# Substitutions in an antibody Fv against a Streptococcus hyointestinalis phage protein

The target, a phage protein from Streptococcus hyointestinalis: MTNEEIEELLSHLKELVARDAFYTVLRGGRKVAIKNELIKKVVPSLKVSDFNKKELDYNGSGEYIFVFITQEGMKFYIKFKFVFNKGKEKVKFISFHYAELRNA

The starting Fv, numbered sequentially along each chain: VH: EVQLVESGGGLVQPGGSLRLSCAASGYTFSDFEIHWVRQAPGKGLEWIGGILPENGKTIFSPKFKGRFTISADTSKNTAYLQMNSLRAEDTAVYYCARTFLMGSLRYWGQGTLVTVSS VL: DIQMTQSPSSLSASVGDRVTITCRASSSNLNIIFHWYQQKPGKAPKLLIYSATRLKSGVPSRFSGSRSGTDFTLTISSLQPEDFATYYCQQIDYYTGISTFGQGTKVEIK

Predicted structure:
């Protein structure tokens, strides 16, 4: 992905999160541990340099999954996709948790 | 930078066949769909279909299914539109385009002209 | 197959005018994604607005998009000479990926 594309992606993500158009999913029978308030604090600080990868969602209609890992301060692993239902777009956070340090 | 370049257009007789190429550069080719869109002279845009090169899965407008096929060669970073049993009504500029968010066609080639005439 | 009605098919306006172009899907299906494209003579189309309301990077802020159900509107708040072009809406069925373009709206500057 180009830096311009990542900037557009981030702008799209940040706008949806700012207007509460997002939700989290259970993983392994547990909720994502991060509260919505923390999501709303971390997401605005995401930068192009935090982009990690794009994946295909093989459980969906060929939708893209985006992965960010924050590079400054506390490391977060953030995995999400855009979803659409009844004319409304939302962010579905598949993962949002503190990432372990390289030696932890 | 992302670039798409169509080639293979030209003059062809009715009933003939033609294969168009869409050479892609500036991104990981397998990661994004390539779609084909045509425009007859003085007419609007018409969506033909698309392919995801990673798995070869295609989507077609019902109008074109059966006569046109779309393929991709990830070793050459190239998508193809194979057109068979061509008719005068298939005369158009043919564009390839790469998708981004929500299936939007973010990058377009310059187009290649196909003329079907005797 | 979902049909699009794009209106008007053409219009003439003066520099500075507010211009509105509308697309309507024939289905009550709300799982439709909309995009807007601009095409100048002799050139490939360019993406203006994606997901009904979001400006592509580098598109002037005088362009905006809105959605009400299956009605989608492109607005140019103050028409400029470089906005002479044909505008197309595109719909995509979210689940099937099948797409259709509107027939286009030619905008002519008086």
């Amino acid at each position: 992905m180009t830096n311009e594309e990542i900037e557009e992606l981030l702008s799209h993500l940040k706008e949806l999160v700012a207007r509460d158009a997002f939700y989290t999913v259970l993983r392994g029978g547990r909720k994502v541990a991060i509260k919505n308030e923390l999501i709303k604090k971390v997401v605005p600080s995401l930068k192009v340099s935090d982009f990690n990868k794009k994946e295909l969602d093989y459980n969906g209609s060929g939708e893209y999954i985006f992965v960010f890992i924050t590079q400054e301060g506390m490391k977060f692993y953030i995995k999400f996709k855009f979803v659409f239902n009844k004319g409304k777009e939302k962010v579905k956070f598949i993962s949002f948790h503190y990432a372990e340090l390289r030696n932890a | 930078e992302v670039q798409l370049v169509e080639s293979g257009g030209g003059l062809v007789q009715p009933g003939g066949s033609l294969r168009l190429s869409c050479a892609a550069s500036g991104y990981t080719f397998s990661d994004f769909e390539i779609h084909w869109v045509r425009q007859a002279p003085g007419k609007g845009l018409e969506w033909i279909g698309g392919i995801l090169p990673e798995n070869g899965k295609t989507i077609f407008s019902p109008k074109f299914k059966g006569r046109f096929t779309i393929s991709a060669d990830t070793s050459k970073n190239t998508a193809y539109l194979q057109m068979n049993s061509l008719r005068a009504e298939d005369t158009a500029v043919y564009y390839c385009a790469r998708t981004f968010l929500m299936g939007s066609l973010r990058y377009w080639g310059q187009g290649t002209l196909v003329t079907v005439s005797s | 197959d979902i049909q699009m009605t794009q209106s008007p098919s053409s219009l003439s306006a003066s520099v500075g005018d507010r211009v509105t172009i509308t697309c309507r899907a024939s289905s009550s299906n709300l799982n439709i994604i909309f995009h807007w494209y601009q095409q100048k003579p002799g050139k490939a189309p360019k993406l203006l607005i994606y997901s009904a309301t979001r400006l592509k990077s580098g598109v002037p802020s005088r362009f905006s998009g809105s959605r009400s159900g299956t009605d989608f509107t492109l607005t140019i708040s103050s028409l400029q000479p470089e906005d002479f072009a044909t505008y197309y809406c595109q719909q995509i069925d979210y689940y099937t990926g099948i797409s259709t373009f509107g027939q286009g709206t030619k905008v002519e500057i008086k």

All structures and binding outcomes here are computed predictions, not measurements.

## Heavy-chain L52F + light-chain I32S

Under L52F + I32S, predicted binding is essentially unaffected, so the starting design remains our reference. Heavy-chain Phe52 keeps leucine's contact with target Leu56 and also reaches Gly62. Light-chain residue 32 only grazes target Phe84 either way.

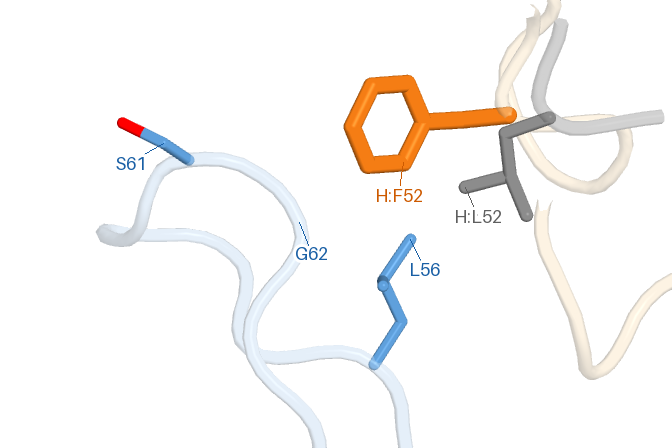
Heavy-chain L52F, old side chain gray and new orange, with target Leu56, Ser61 and Gly62 in blue. These views use one predicted model apiece and draw its polar contacts as dashes; some don't hold up in repeat predictions, and the text doesn't count them.

## Heavy-chain F100L + light-chain I32V

With F100L + I32V, the modelled hold is neither tighter nor looser. In CDR-H3, heavy-chain Leu100 still lies against target Glu5 but lets go of Met1, suggesting that the ring is dispensable. Light-chain Val32 stays peripheral.

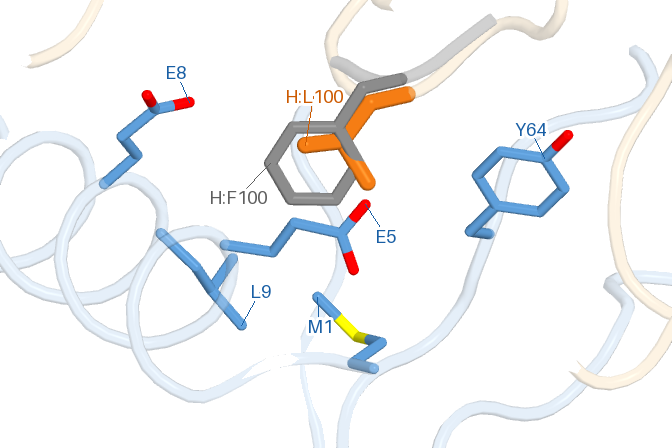
Heavy-chain F100L with target Met1, Glu5 and Glu8.

## Heavy-chain F32V + light-chain I33F

For the F32V + I33F mutant, computed affinity declines sharply. In the reference, heavy-chain Phe32 rests against target Met1, Lys54 and Tyr64, and light-chain Ile33 against target Phe84. The mutant cannot be placed reliably, so a cavity at one site or crowding at the other is conjecture.

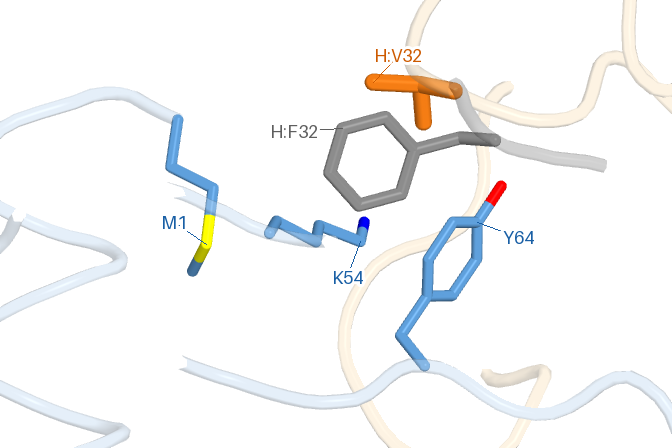
Heavy-chain F32V with target Met1, Lys54 and Tyr64.

## Heavy-chain L52I + light-chain Y50I + S51G

The predicted affinity of L52I + Y50I + S51G roughly equals the reference's. Heavy-chain Ile52 largely withdraws from target Leu56. Light-chain Tyr50 and Ser51 only skim the surface around target His12, so they probably have little to lose.

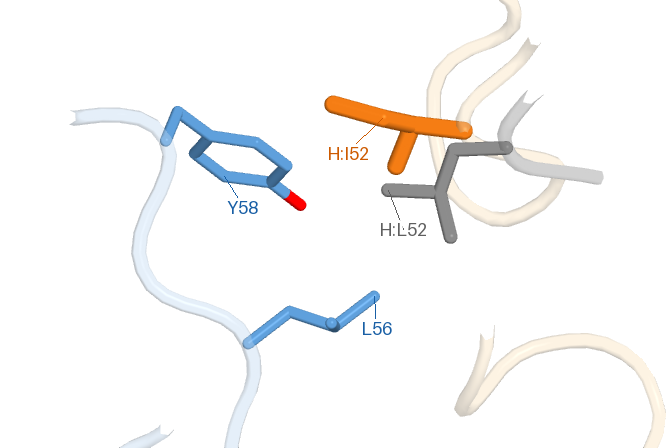
Heavy-chain L52I with target Leu56 and Tyr58.

## Heavy-chain R98L + light-chain L30G

Given R98L + L30G, the Fv is expected to bind far worse. Heavy-chain Arg98 ordinarily forms a salt bridge with target Glu5, while light-chain Leu30 leans on target Lys86 and shares a backbone hydrogen bond with Gly87. Either site could matter, but the mutant's complex is too uncertain to interpret.

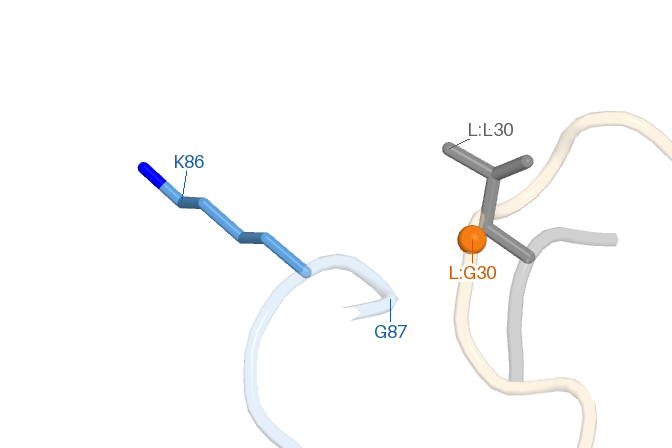
Light-chain L30G with target Lys86 and Gly87.

## Heavy-chain L52Y + G103R

Under L52Y + G103R, predicted binding is better, and this becomes the reference. Heavy-chain Tyr52 retains the contact with target Leu56 and adds a hydrogen bond to Lys54, which leucine, phenylalanine and isoleucine side chains cannot supply. The hydroxyl plausibly helps, though heavy-chain Arg103, brushing target Ser61 and Gly62, may also contribute.

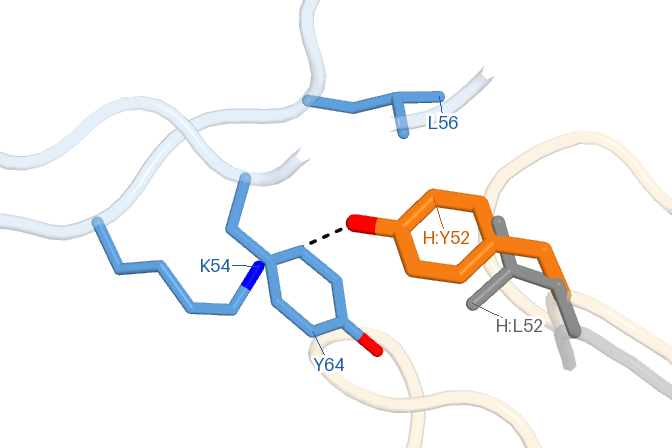
Heavy-chain L52Y with target Lys54, Leu56 and Tyr64.

## Heavy-chain K57R + R106A + light-chain N29D

With K57R + R106A + N29D, the modelled hold loosens. Truncating heavy-chain Arg106 removes salt bridges to target Glu4 and Glu8, the likeliest cost, even though light-chain Lys56 steps in at Glu8. Heavy-chain Arg57 scarcely reaches the target, and light-chain Asp29 makes no lasting contact.

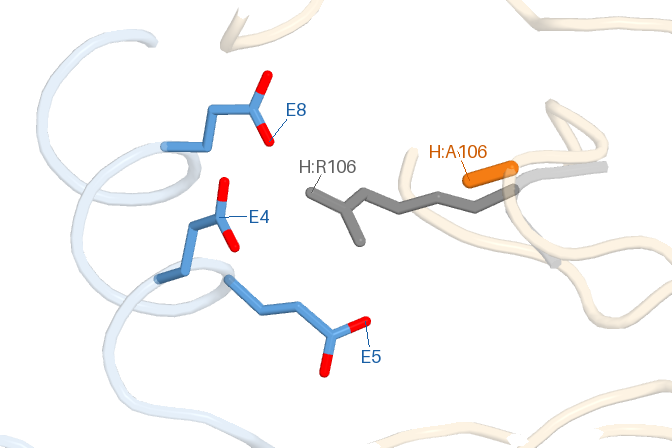
Heavy-chain R106A with target Glu4, Glu5 and Glu8.

## Heavy-chain R103G + light-chain S57R

For the R103G + S57R mutant, computed affinity declines. The contacts do not explain it well: light-chain Arg57 trades a hydrogen bond to target Glu4 for a salt bridge with Glu7, and heavy-chain residue 103 loses only glancing contacts.

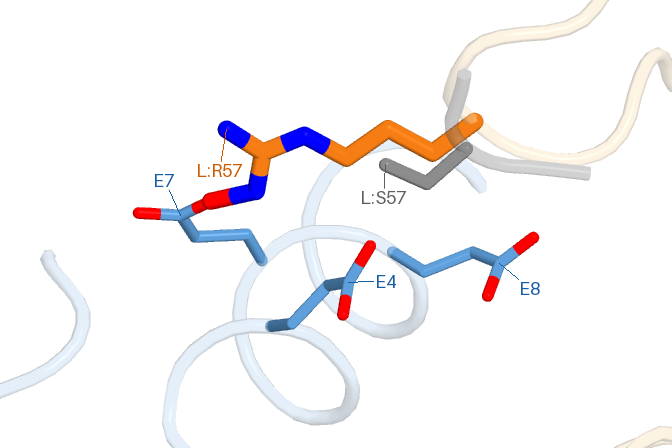
Light-chain S57R with target Glu4, Glu7 and Glu8.

## Light-chain S57N + Y94F

The predicted affinity of S57N + Y94F about matches the reference's, and neither substitution is kept. Light-chain Phe94 loses the hydrogen bond to target Glu63 but still covers Glu63, Val83 and Phe84, so the hydroxyl looks optional. Light-chain Asn57 releases target Glu4 while keeping its backbone bond to Glu8.

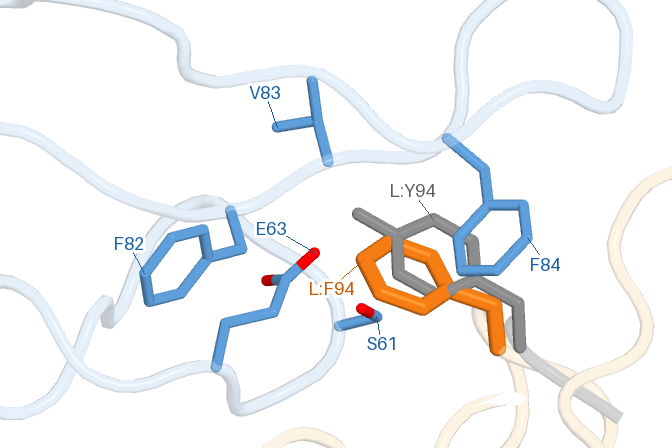
Light-chain Y94F with target Glu63, Val83 and Phe84.

## Heavy-chain L101F + light-chain L30I

Given L101F + L30I, the Fv is expected to bind worse. Heavy-chain Leu101 nestles among target Leu9, His12, Phe66 and Phe82; phenylalanine loses Leu9, perhaps fitting this largely hydrophobic pocket poorly. Light-chain Ile30 also forfeits the backbone bond to target Gly87, so either could be responsible.

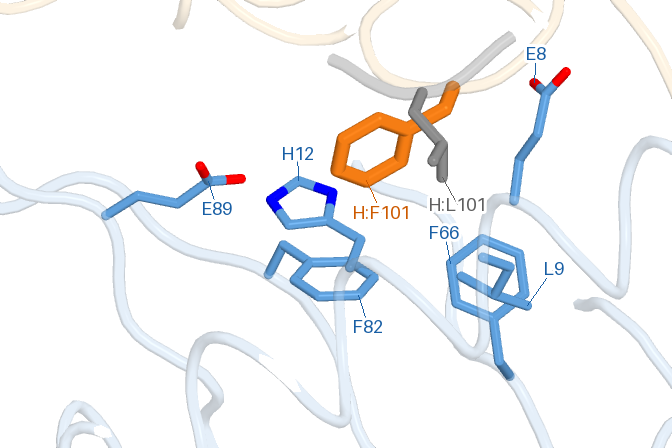
Heavy-chain L101F with target Leu9, His12, Phe66 and Phe82.

## Heavy-chain R103G + light-chain Y94G

Under R103G + Y94G, predicted binding is far worse. Light-chain Gly94 abandons target Glu63, Val83 and Phe84. Since phenylalanine is tolerated here, the ring probably matters, although losing heavy-chain Arg103 again may add to the damage.

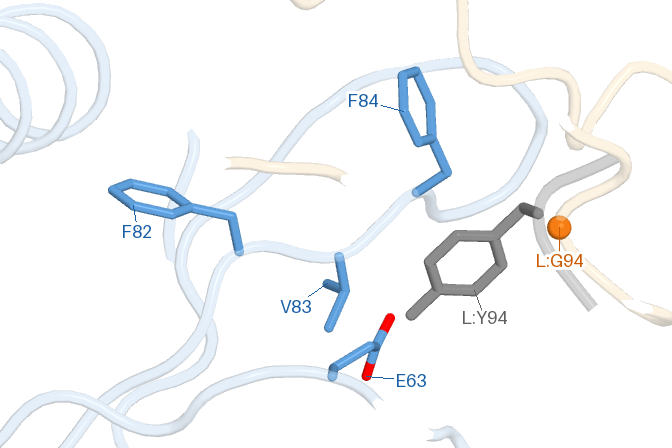
Light-chain Y94G with target Glu63, Val83 and Phe84.

## Heavy-chain K57R + T99D

With K57R + T99D, the modelled hold is much tighter, giving a new reference. Heavy-chain Asp99 hydrogen-bonds to target Tyr64, as threonine does, and now also sits against it; a carboxylate is a good partner for a phenol. Heavy-chain Arg57 just brushes target Ser61 and Gly62. These modest changes neither explain so large a gain nor apportion it.

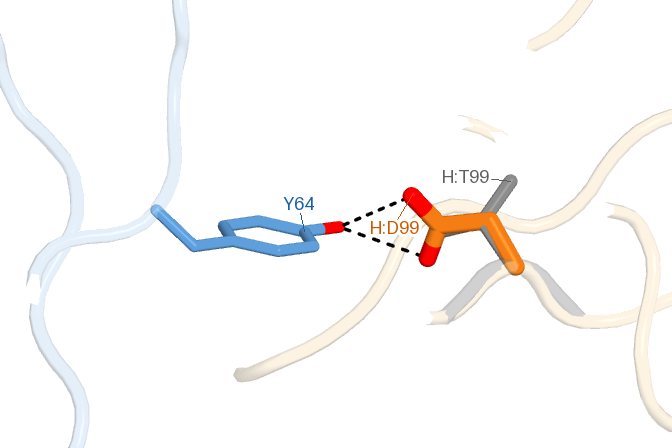
Heavy-chain T99D with target Tyr64.

## Heavy-chain F32D + light-chain I32K

For the F32D + I32K mutant, computed affinity declines. Heavy-chain Asp32 gains a salt bridge with target Lys54 but gives up the ring's packing against Met1, Lys54 and Tyr64, and heavy-chain Tyr52 loses its bond to that lysine. Charge seems a poor replacement for packing here. Light-chain Lys32 remains marginal.

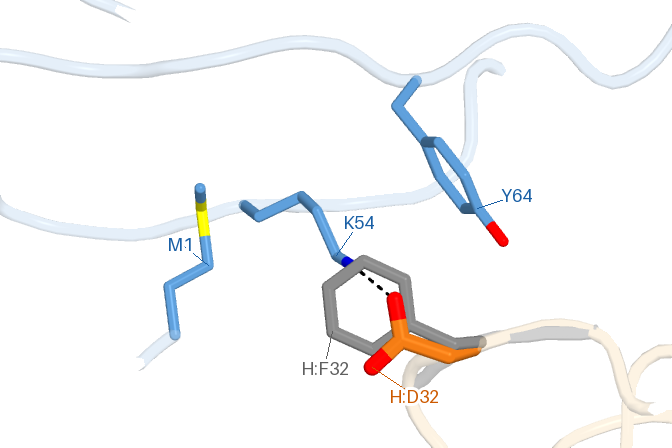
Heavy-chain F32D with target Met1, Lys54 and Tyr64.

## Heavy-chain M102K + R106K

The predicted affinity of M102K + R106K trails the reference's. Heavy-chain Lys102 pairs with target Glu89 but loses methionine's contact with Phe84, while heavy-chain Lys106 bridges to target Glu8 and no longer Glu4. Putting a charge beside target Phe82 may also carry a desolvation cost.

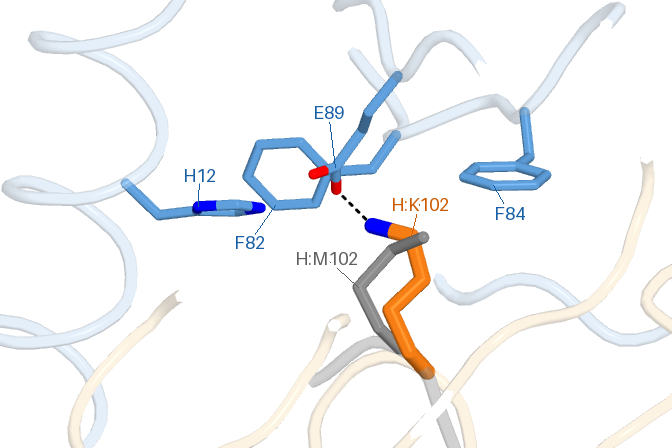
Heavy-chain M102K with target Phe82, Phe84 and Glu89.

## Heavy-chain R98G + light-chain Y50R

Given R98G + Y50R, the Fv is expected to bind far worse. Heavy-chain Gly98 loses the salt bridge to target Glu5, and heavy-chain Phe32 comes away from all three partners, hinting that Arg98 also supports CDR-H1. Light-chain Arg50 exchanges packing against target His12 for a hydrogen bond.

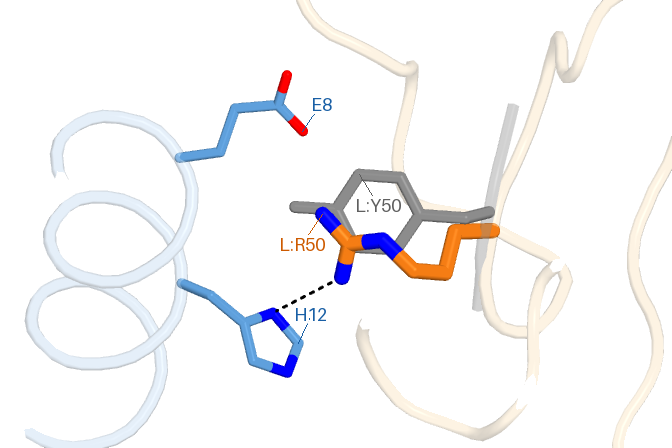
Light-chain Y50R with target Glu8 and His12.

## Light-chain F34L + R54T + S57T

Under F34L + R54T + S57T, predicted binding is better, and all three enter the reference. Light-chain Thr54 still touches target His12, giving up a hydrogen bond there and a salt bridge to Glu15, but removing a positive charge near target Arg19. Light-chain Thr57 leaves target Glu4, and both it and light-chain Tyr50 gain hydrogen bonds to target Glu8. Less repulsion and the new bonds may both help; light-chain Leu34 has no persistent target contact.

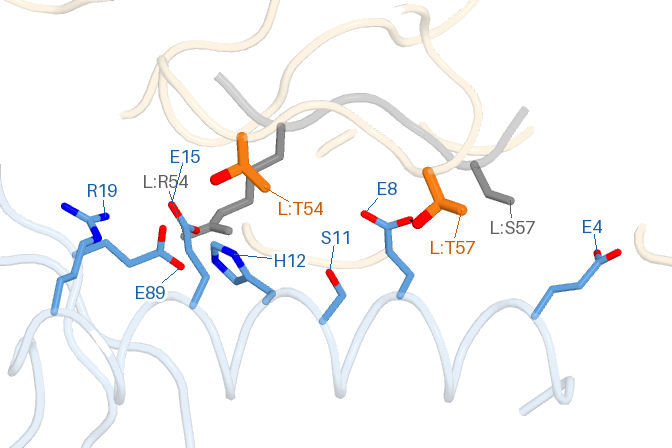
Light-chain R54T + S57T with target Glu8, His12, Glu15 and Arg19.

## Heavy-chain D31Y + light-chain Y95H

With D31Y + Y95H, the modelled hold loosens. Heavy-chain Tyr31 keeps the backbone bond to target Lys54, but heavy-chain Tyr52 loses its own bond there; perhaps the aspartate's charge helps position the lysine. Light-chain His95 sheds faint contacts with target Phe84 and Asn85.

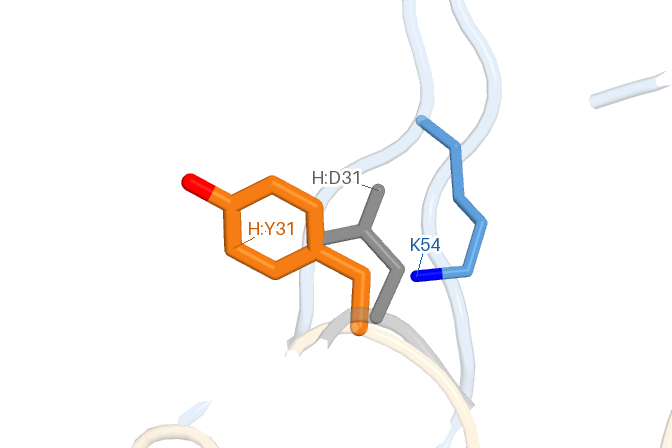
Heavy-chain D31Y with target Lys54.

## Heavy-chain R98L + D99E + light-chain Y50K

The predicted affinity of R98L + D99E + Y50K falls far below the reference's. Heavy-chain Glu99 preserves the contacts with target Tyr64. Suspicion falls instead on heavy-chain Leu98, which cannot pair with target Glu5, and light-chain Lys50, which loses target Glu8 and most contact with His12.

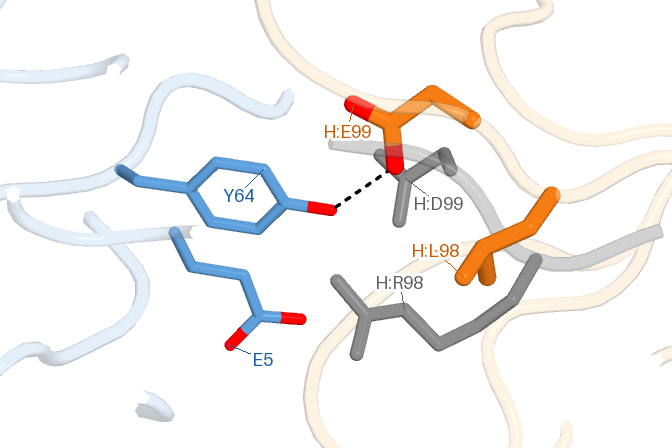
Heavy-chain R98L + D99E with target Glu5 and Tyr64.

## The resulting design and what the target wants

The best design combines heavy-chain L52Y + K57R + T99D + G103R with light-chain F34L + R54T + S57T. Its interface is confidently modelled, and it is predicted to bind far better than the start.

Its sequence: VH: EVQLVESGGGLVQPGGSLRLSCAASGYTFSDFEIHWVRQAPGKGLEWIGGIYPENGRTIFSPKFKGRFTISADTSKNTAYLQMNSLRAEDTAVYYCARDFLMRSLRYWGQGTLVTVSS VL: DIQMTQSPSSLSASVGDRVTITCRASSSNLNIILHWYQQKPGKAPKLLIYSATTLKTGVPSRFSGSRSGTDFTLTISSLQPEDFATYYCQQIDYYTGISTFGQGTKVEIK

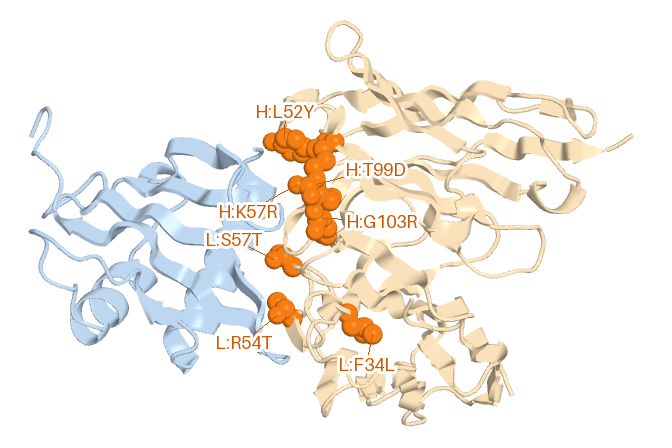
The final complex, target pale blue and Fv pale orange, with substituted side chains as orange spheres.

The predictions favor an interface centred on heavy-chain CDR-H3: arginine at 98 for target Glu5, aspartate at 99 for target Tyr64, and nonpolar leucine and methionine at 101 and 102 for the patch around target Phe66, Phe82 and Phe84. Aromatic rings are favored at heavy-chain 32 and light-chain 94, as is leucine at light-chain 30.

Around these, the models prefer neutral polar groups: heavy-chain Tyr52 for target Lys54, and light-chain Tyr50, Thr54 and Thr57 along the target helix bearing Glu8 and His12. Heavy-chain Arg103 seems worth keeping despite its sparse contacts.

They argue against removing heavy-chain Arg98, trading packing for salt bridges, or adding positive charge at light-chain 50 or 57. Every mutant carries more than one substitution, so each single-position preference remains an inference.